Interviewer: The target is a type II toxin-antitoxin system HigB family toxin from Bacteroidota: MIIVNQRLVDEFSFKNASTRRSLATWRKITEEAIWKKKLDVIKSFPNAKMLANNRARFEIIHNKFRLIGQIYYDQKIVEIRFIGTHNEYDKIDPSTV

The starting antibody Fv, numbered sequentially along each chain, is: VH: QVQLQQSGPGLVKPSQTLSLTCGISGDSITSSGSDWNWLRQSPSRGLEWLGRTVYYYKWSNDYAVSMKSRITINPDTSRNQFSLQLNSVTPEDTAVYYCARIKHKPTGSSLEKDAVWGRGTLVTVSS VL: QSVLTQPPSASGTPGQRVTISCSGSSSNGRIAGANWYQQVPGKPPKLLIYYDRQRASGVSDRFSGSKSGTSASLAISGLQSEDEADYYCEAWDSRLSESVFGGGTKLTVL

Backbone model:
Amino acid sequence: MIIVNQRLVDEFSFKNASTRRSLATWRKITEEAIWKKKLDVIKSFPNAKMLANNRARFEIIHNKFRLIGQIYYDQKIVEIRFIGTHNEYDKIDPSTV
Amino acid sequence: QVQLQQSGPGLVKPSQTLSLTCGISGDSITSSGSDWNWLRQSPSRGLEWLGRTVYYYKWSNDYAVSMKSRITINPDTSRNQFSLQLNSVTPEDTAVYYCARIKHKPTGSSLEKDAVWGRGTLVTVSS
Amino acid sequence: QSVLTQPPSASGTPGQRVTISCSGSSSNGRIAGANWYQQVPGKPPKLLIYYDRQRASGVSDRFSGSKSGTSASLAISGLQSEDEADYYCEAWDSRLSESVFGGGTKLTVL
């Protein structure tokens, strides 16, 4: 998959040193994967939740942090829409970020 | 049509602060997914990205590593513009400076990328 | 140091296919989601290709992008005199959290 807007992940990783390894692992798995359907996302990340509008929520460090990606299956793109703490996630609308 | 209008002085003395402004028409600076960038171009360094400000769910800034100690980019929502400040300039900062909007645009089942550039502003740093 | 390496020049005759390469240094490790810009003298850069292979709106299908390993490529088929310009690759460097441009390739149409 091609990751679009990696800057959000990189900024968060810089500001939150504890996330660096987990985010690097998430990125590596995602870049090496080819997702054609929702099940493929879950095969790559068993704890991911599929959301409306071809979005997925990923857990980083046992759900301490949450990452939202918009998935464009035909283009093989994951667009980063949000990354933050669990508390920051509770303050946003996952479908509109 | 989105248009970017650059303004600022064309001549700056060494050790002073370079200040440029980019006005936005046809879009809002708070438009989701729009990156508001500053770049520059010189014969010796080519095309360089300096930094950006962006609004997704909050304001975020990123700066080039080489510029982080001297650069500030500020959005101004009331005037629908964003600014560049580069402190402690030297003759090596002489370049054409560009502002640019880079947008990731969902279109049905596809993601598109749109880029709009200002005309450029030549800034000469000389005593 | 983050570096995207392009040949400094390329040339072709009208109707030919020309390819311009862009490779990352080992320090940035990868080119993912490469973008390509065209710059005609005296004008700002214009986006041609984004996300490795997607054409920007209004860009001729003579322009195509591809990627192989750590290298990206821009191809121009059916070369025309108006294609004479500078071409830049650009990508995000995740280690430095910055956008990086290649040095540019001056394309001459003979």

Designer: The structures and binding effects described here may be plausible, but all are computed rather than measured.

Interviewer: What happens with VH L111M + VL S94L?

Designer: This candidate is predicted to bind far more weakly. In the starting design, our reference, VH L111 in CDR-H3 nestles against target V4, Y72 and E79, and its backbone hydrogen-bonds to Q75. VL S94 in CDR-L3 hydrogen-bonds to target Q6, D10 and R27, which a leucine side chain cannot do. No reliable bound structure emerges, so the cause is uncertain.

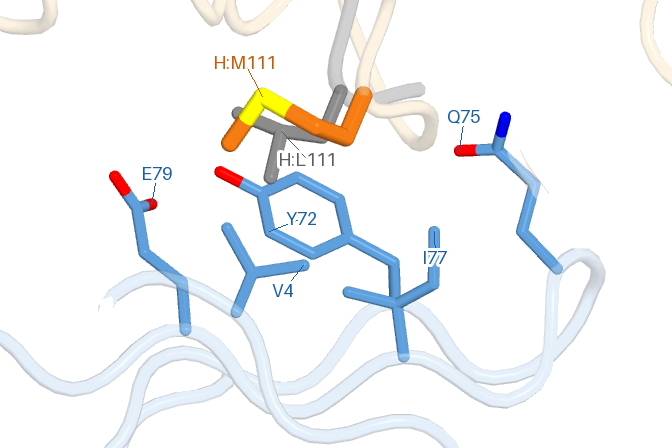
VH L111M beside target V4, Y72, Q75, I77 and E79, with the old side chain gray, the new one orange and target residues blue. Here and below, any dashes link polar atoms that lie close in one sampled model; the description keeps to bonds found in a majority of the models.

Interviewer: And VH Y56D + VL S94V?

Designer: It is much less likely to bind, by the model, and again cannot be placed with confidence. VH Y56 in CDR-H2 lies against target N5 and L8 and hydrogen-bonds to N5. Aspartate replaces that broad ring with a small charged group, while valine removes the VL S94 hydroxyl. Either could matter.

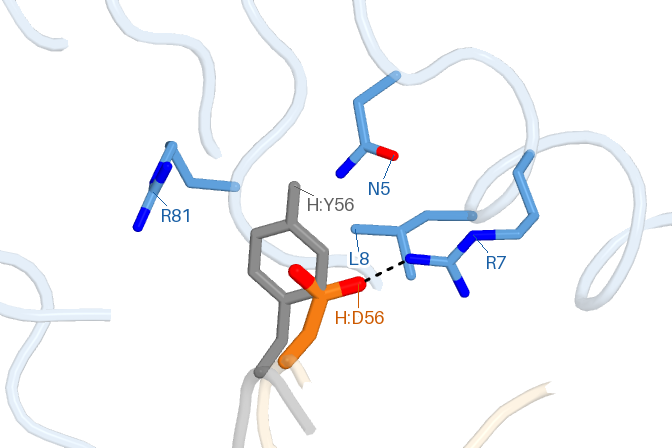
VH Y56D with target N5, R7, L8 and R81.

Interviewer: What about VH S109L + VH L111I, both in CDR-H3?

Designer: The pair is predicted to diminish binding. VH 109 only skims the target, whether serine or leucine. Isoleucine at VH 111 keeps most of leucine's contacts but trades target V4 for I77, perhaps because it branches closer to the backbone. A salt bridge between VH D35 and target R7 also disappears.

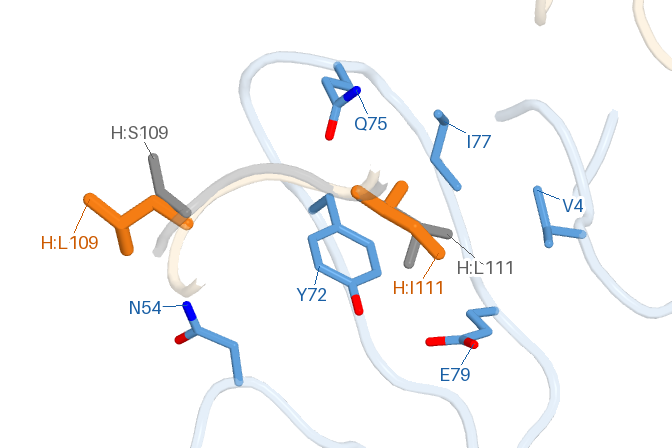
VH L111I and VH S109L with target V4, N54, Y72, Q75, I77 and E79.

Interviewer: How does VH S109V + VL Y51Q fare?

Designer: It is predicted to be strongly deleterious. VH S109 is peripheral, but VL Y51 in CDR-L2 covers target V4 and I77, nonpolar strand residues that suit an aromatic ring. Glutamine may cover them poorly, though the model offers no dependable complex to check.

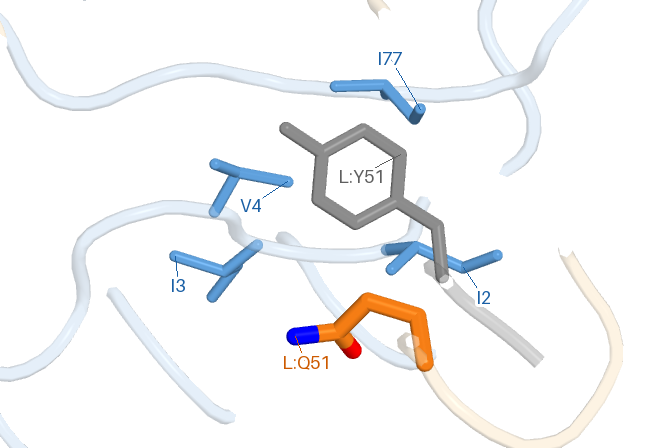
VL Y51Q with target I2, I3, V4 and I77.

Interviewer: And VH S109N + VL S99T?

Designer: This candidate is predicted to bind more tightly and becomes the reference. Asparagine at VH 109 grazes target Y72 and Q75 just as serine does, and VL 99 in CDR-L3 has no lasting contact before or after. The contacts do not explain the gain.

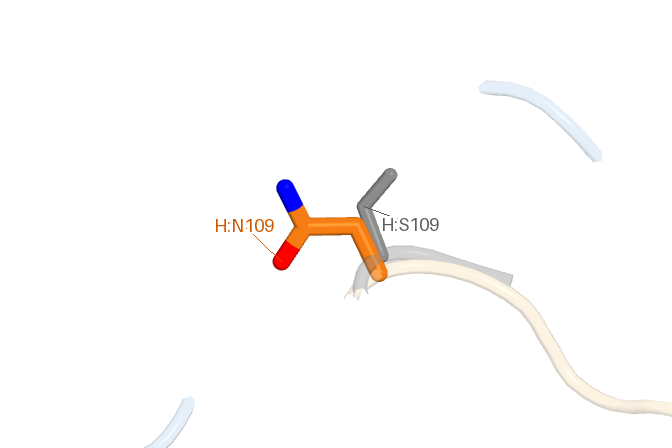
Close-up of VH S109N, with no target residue near enough to be drawn.

Interviewer: What does VL Q54N + VL W92Y do?

Designer: It is predicted to boost binding, so both changes carry forward. In CDR-L2, the shorter asparagine hydrogen-bonds to target Q75, which glutamine only brushes. In CDR-L3, tyrosine keeps tryptophan's packing against target Q6 and R7 and its hydrogen bond to D10, and now rests against D10 too. The smaller ring may fit this helix better, though the changes share the credit. Elsewhere, VL Y51 reaches target I2 and VH S32 bonds to R81, while VL S94 loses its bonds to Q6 and D10.

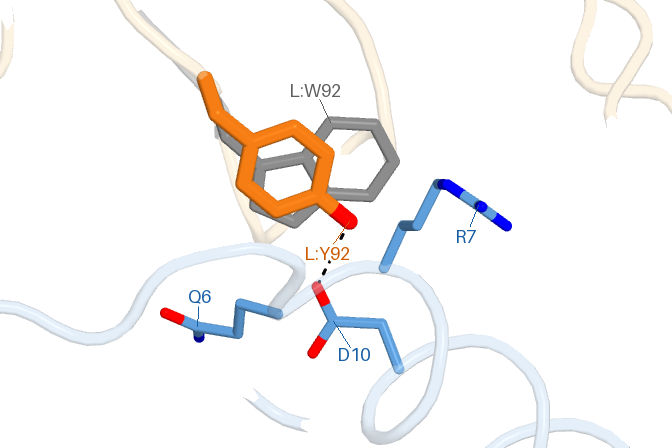
VL W92Y with target Q6, R7 and D10.

Interviewer: What about VH L111F + VL S94A?

Designer: Predicted binding is greatly diminished. Phenylalanine at VH 111 retains target V4, Y72 and the backbone bond to Q75, but exchanges E79 for I77. VL 94 makes only glancing contact as serine or alanine. The ring may be a poor fit for leucine's place, though the lost hydroxyl could contribute.

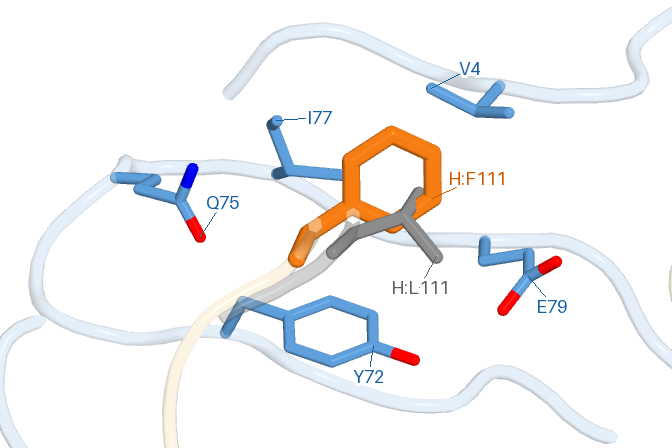
VH L111F with target V4, Y72, Q75, I77 and E79.

Interviewer: And VH L111F + VL S94N?

Designer: That too is predicted to bind far more weakly. Phenylalanine makes the same exchange, and asparagine merely brushes the target. New contacts, including a hydrogen bond from VL S97 to target D10, do not compensate. Suspicion falls on the shared phenylalanine, but both candidates also give up VL S94.

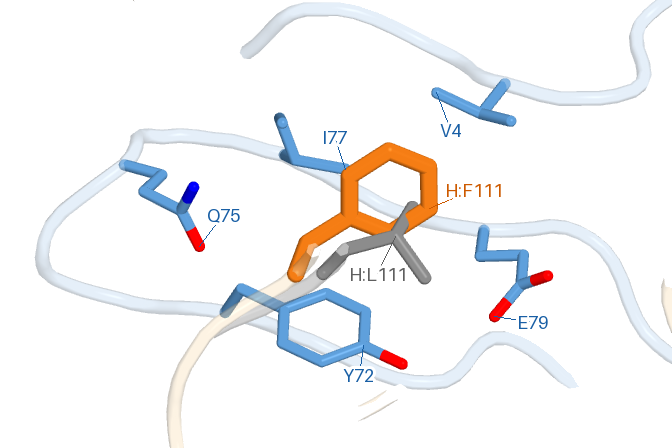
VH L111F among target V4, Y72, Q75, I77 and E79.

Interviewer: How about VL Y50L + VL S94G?

Designer: The model makes it less likely to bind. Framework residue VL 50 loses its faint contact with target Q75, and glycine at VL 94 only grazes D10. Farther away, VH S32 loses its bond to target R81 and VH Y56 its packing against N5, while other contacts form. The small local differences leave the cause unclear.

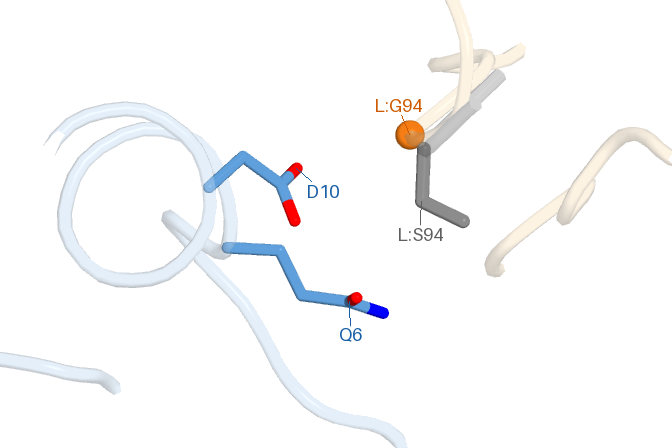
VL S94G with target Q6 and D10.

Interviewer: What comes of VH Y57M + VL A32K?

Designer: The pair is predicted to be beneficial and gives us a new reference. In CDR-H2, the tyrosine, which by now lies against target V97, gives way to a methionine against F82, a good partner for a flexible nonpolar chain. In CDR-L1, lysine reaches target E31, where alanine has no stable contact. Their charges are complementary, though only packing appears. VH Y56 also trades its hydrogen bond to target N5 for one to the R81 backbone, and VH S60 bonds to E11. Neither change can be credited alone.

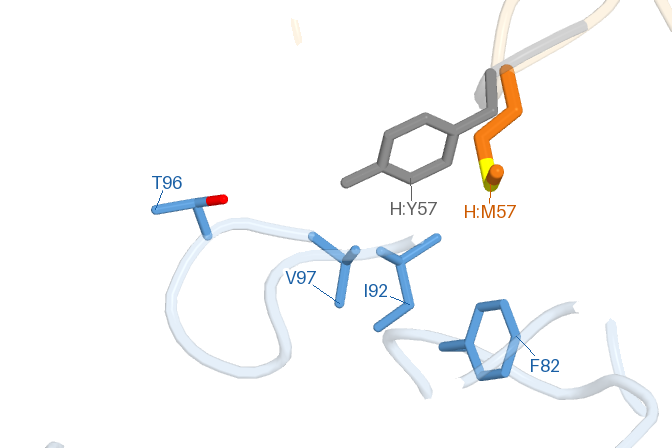
VH Y57M with target F82, I92, T96 and V97.

Interviewer: And VL N54Q + VL Y92W, restoring the original residues?

Designer: The reversal is predicted to be strongly deleterious. The hydrogen bond to target Q75 goes, and tryptophan still bonds to D10 but no longer packs against it. VL Y51 loses target I2, and VH D62 loses a salt bridge to R7. The asparagine and tyrosine pair is thus favored in both backgrounds.

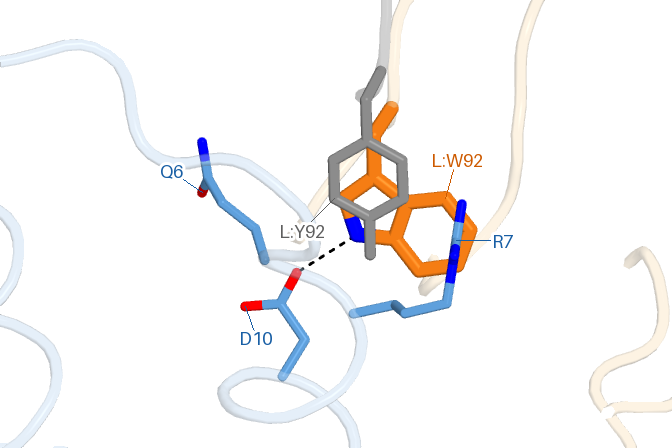
VL Y92W with target Q6, R7 and D10.

Interviewer: What about VH Y56L + VL S94R?

Designer: It is predicted to bind more weakly. Leucine at VH 56 keeps target L8 but loses the packing and backbone hydrogen bond at R81. Arginine at VL 94 forms a salt bridge with target E31, yet replaces serine's hydrogen bond to R27 with close contact between positive charges. That repulsion may offset the bridge.

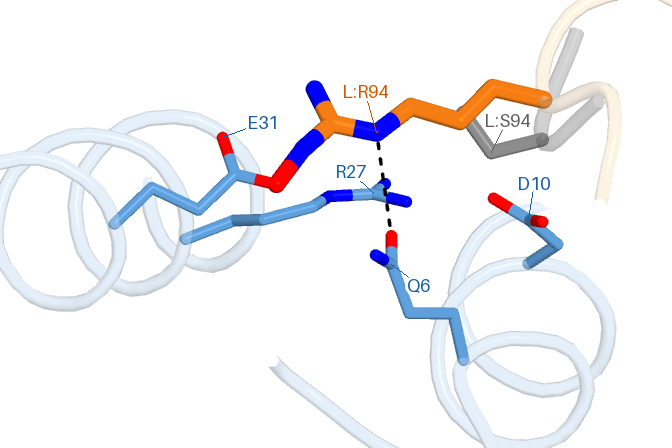
VL S94R with target Q6, D10, R27 and E31.

Interviewer: And VL Y92R + VL S94L?

Designer: These changes are predicted to diminish binding. Arginine at VL 92 makes a salt bridge with target D10 and keeps Q6, but gives up the ring's packing against R7 and D10. Leucine at VL 94 loses the bond to target R27. Charge pairing apparently cannot make up for those losses.

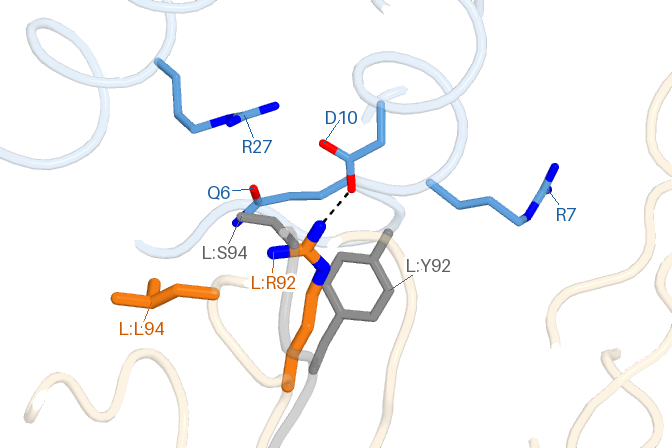
VL Y92R and VL S94L with target Q6, R7, D10 and R27.

Interviewer: How does VH V54K + VH P106F do?

Designer: By the model, it is far less likely to bind. VH V54 in CDR-H2 rests against target R7, and lysine puts a like charge there instead. Phenylalanine in CDR-H3 gains packing against target Y72, but removing proline may loosen the loop. VH Y56 also loses its hold on target L8 and R81.

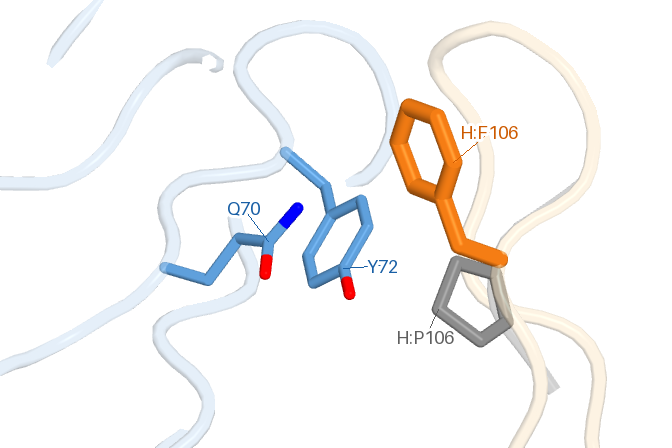
VH P106F with target Q70 and Y72.

Interviewer: What about VH M57W + VL R53Y?

Designer: This candidate is predicted to be deleterious. Tryptophan loses methionine's contact with target F82 and only skims I83, while VL 53 in CDR-L2 has no persistent contact either way. VH Y56 shifts from target R81 back to N5, and VH D35 regains its salt bridge with R7. The bulky ring may unsettle CDR-H2.

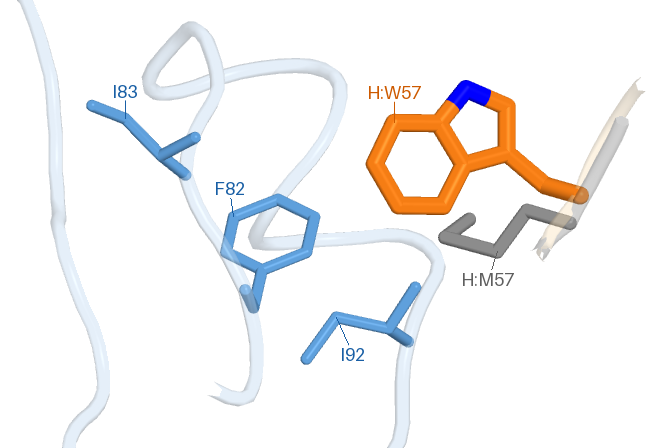
VH M57W with target F82, I83 and I92.

Interviewer: Which design is best overall?

Designer: The reference carrying VH Y57M + VH S109N + VL A32K + VL Q54N + VL W92Y + VL S99T. It has a confidently modelled interface and is predicted to bind far more tightly than the start.

Its sequence is: VH: QVQLQQSGPGLVKPSQTLSLTCGISGDSITSSGSDWNWLRQSPSRGLEWLGRTVYYMKWSNDYAVSMKSRITINPDTSRNQFSLQLNSVTPEDTAVYYCARIKHKPTGNSLEKDAVWGRGTLVTVSS VL: QSVLTQPPSASGTPGQRVTISCSGSSSNGRIKGANWYQQVPGKPPKLLIYYDRNRASGVSDRFSGSKSGTSASLAISGLQSEDEADYYCEAYDSRLSETVFGGGTKLTVL

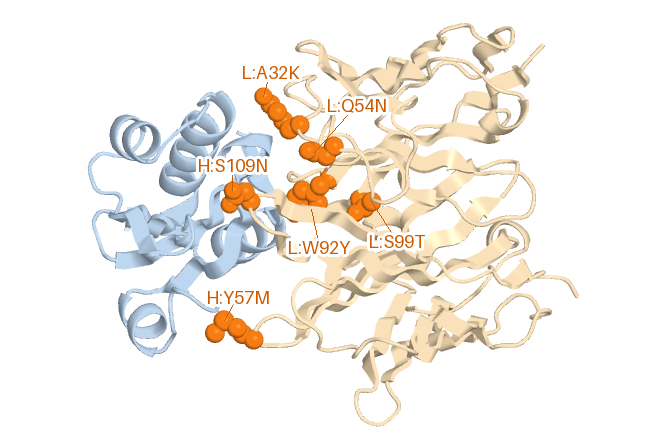
The whole final complex, with the target pale blue, the binder pale orange and side chains that differ from the start as orange spheres.

Interviewer: So what does this target want from a binder?

Designer: The predictions favor well-fitted nonpolar cover on its strands: leucine at VH 111 against target V4, Y72 and E79, tyrosine at VL 51 over I2, V4 and I77, and methionine at VH 57 against F82. Tyrosine at VH 56 both packs and hydrogen-bonds, spanning target L8 and R81.

On the polar helices, they favor tyrosine at VL 92 along target Q6, R7 and D10, with valine at VH 54 and aspartate at VH 62 beside R7. Small polar side chains supply hydrogen bonds: VL N54 to target Q75, VL S94 to R27 and VH S60 to E11. Lysine at VL 32 suits target E31.

They argue against positive charges beside target R7 or R27, larger rings at VH 57, VH 111 or VL 92, and trading ring packing for a salt bridge. Since every change comes with a partner, each single-position preference remains an inference.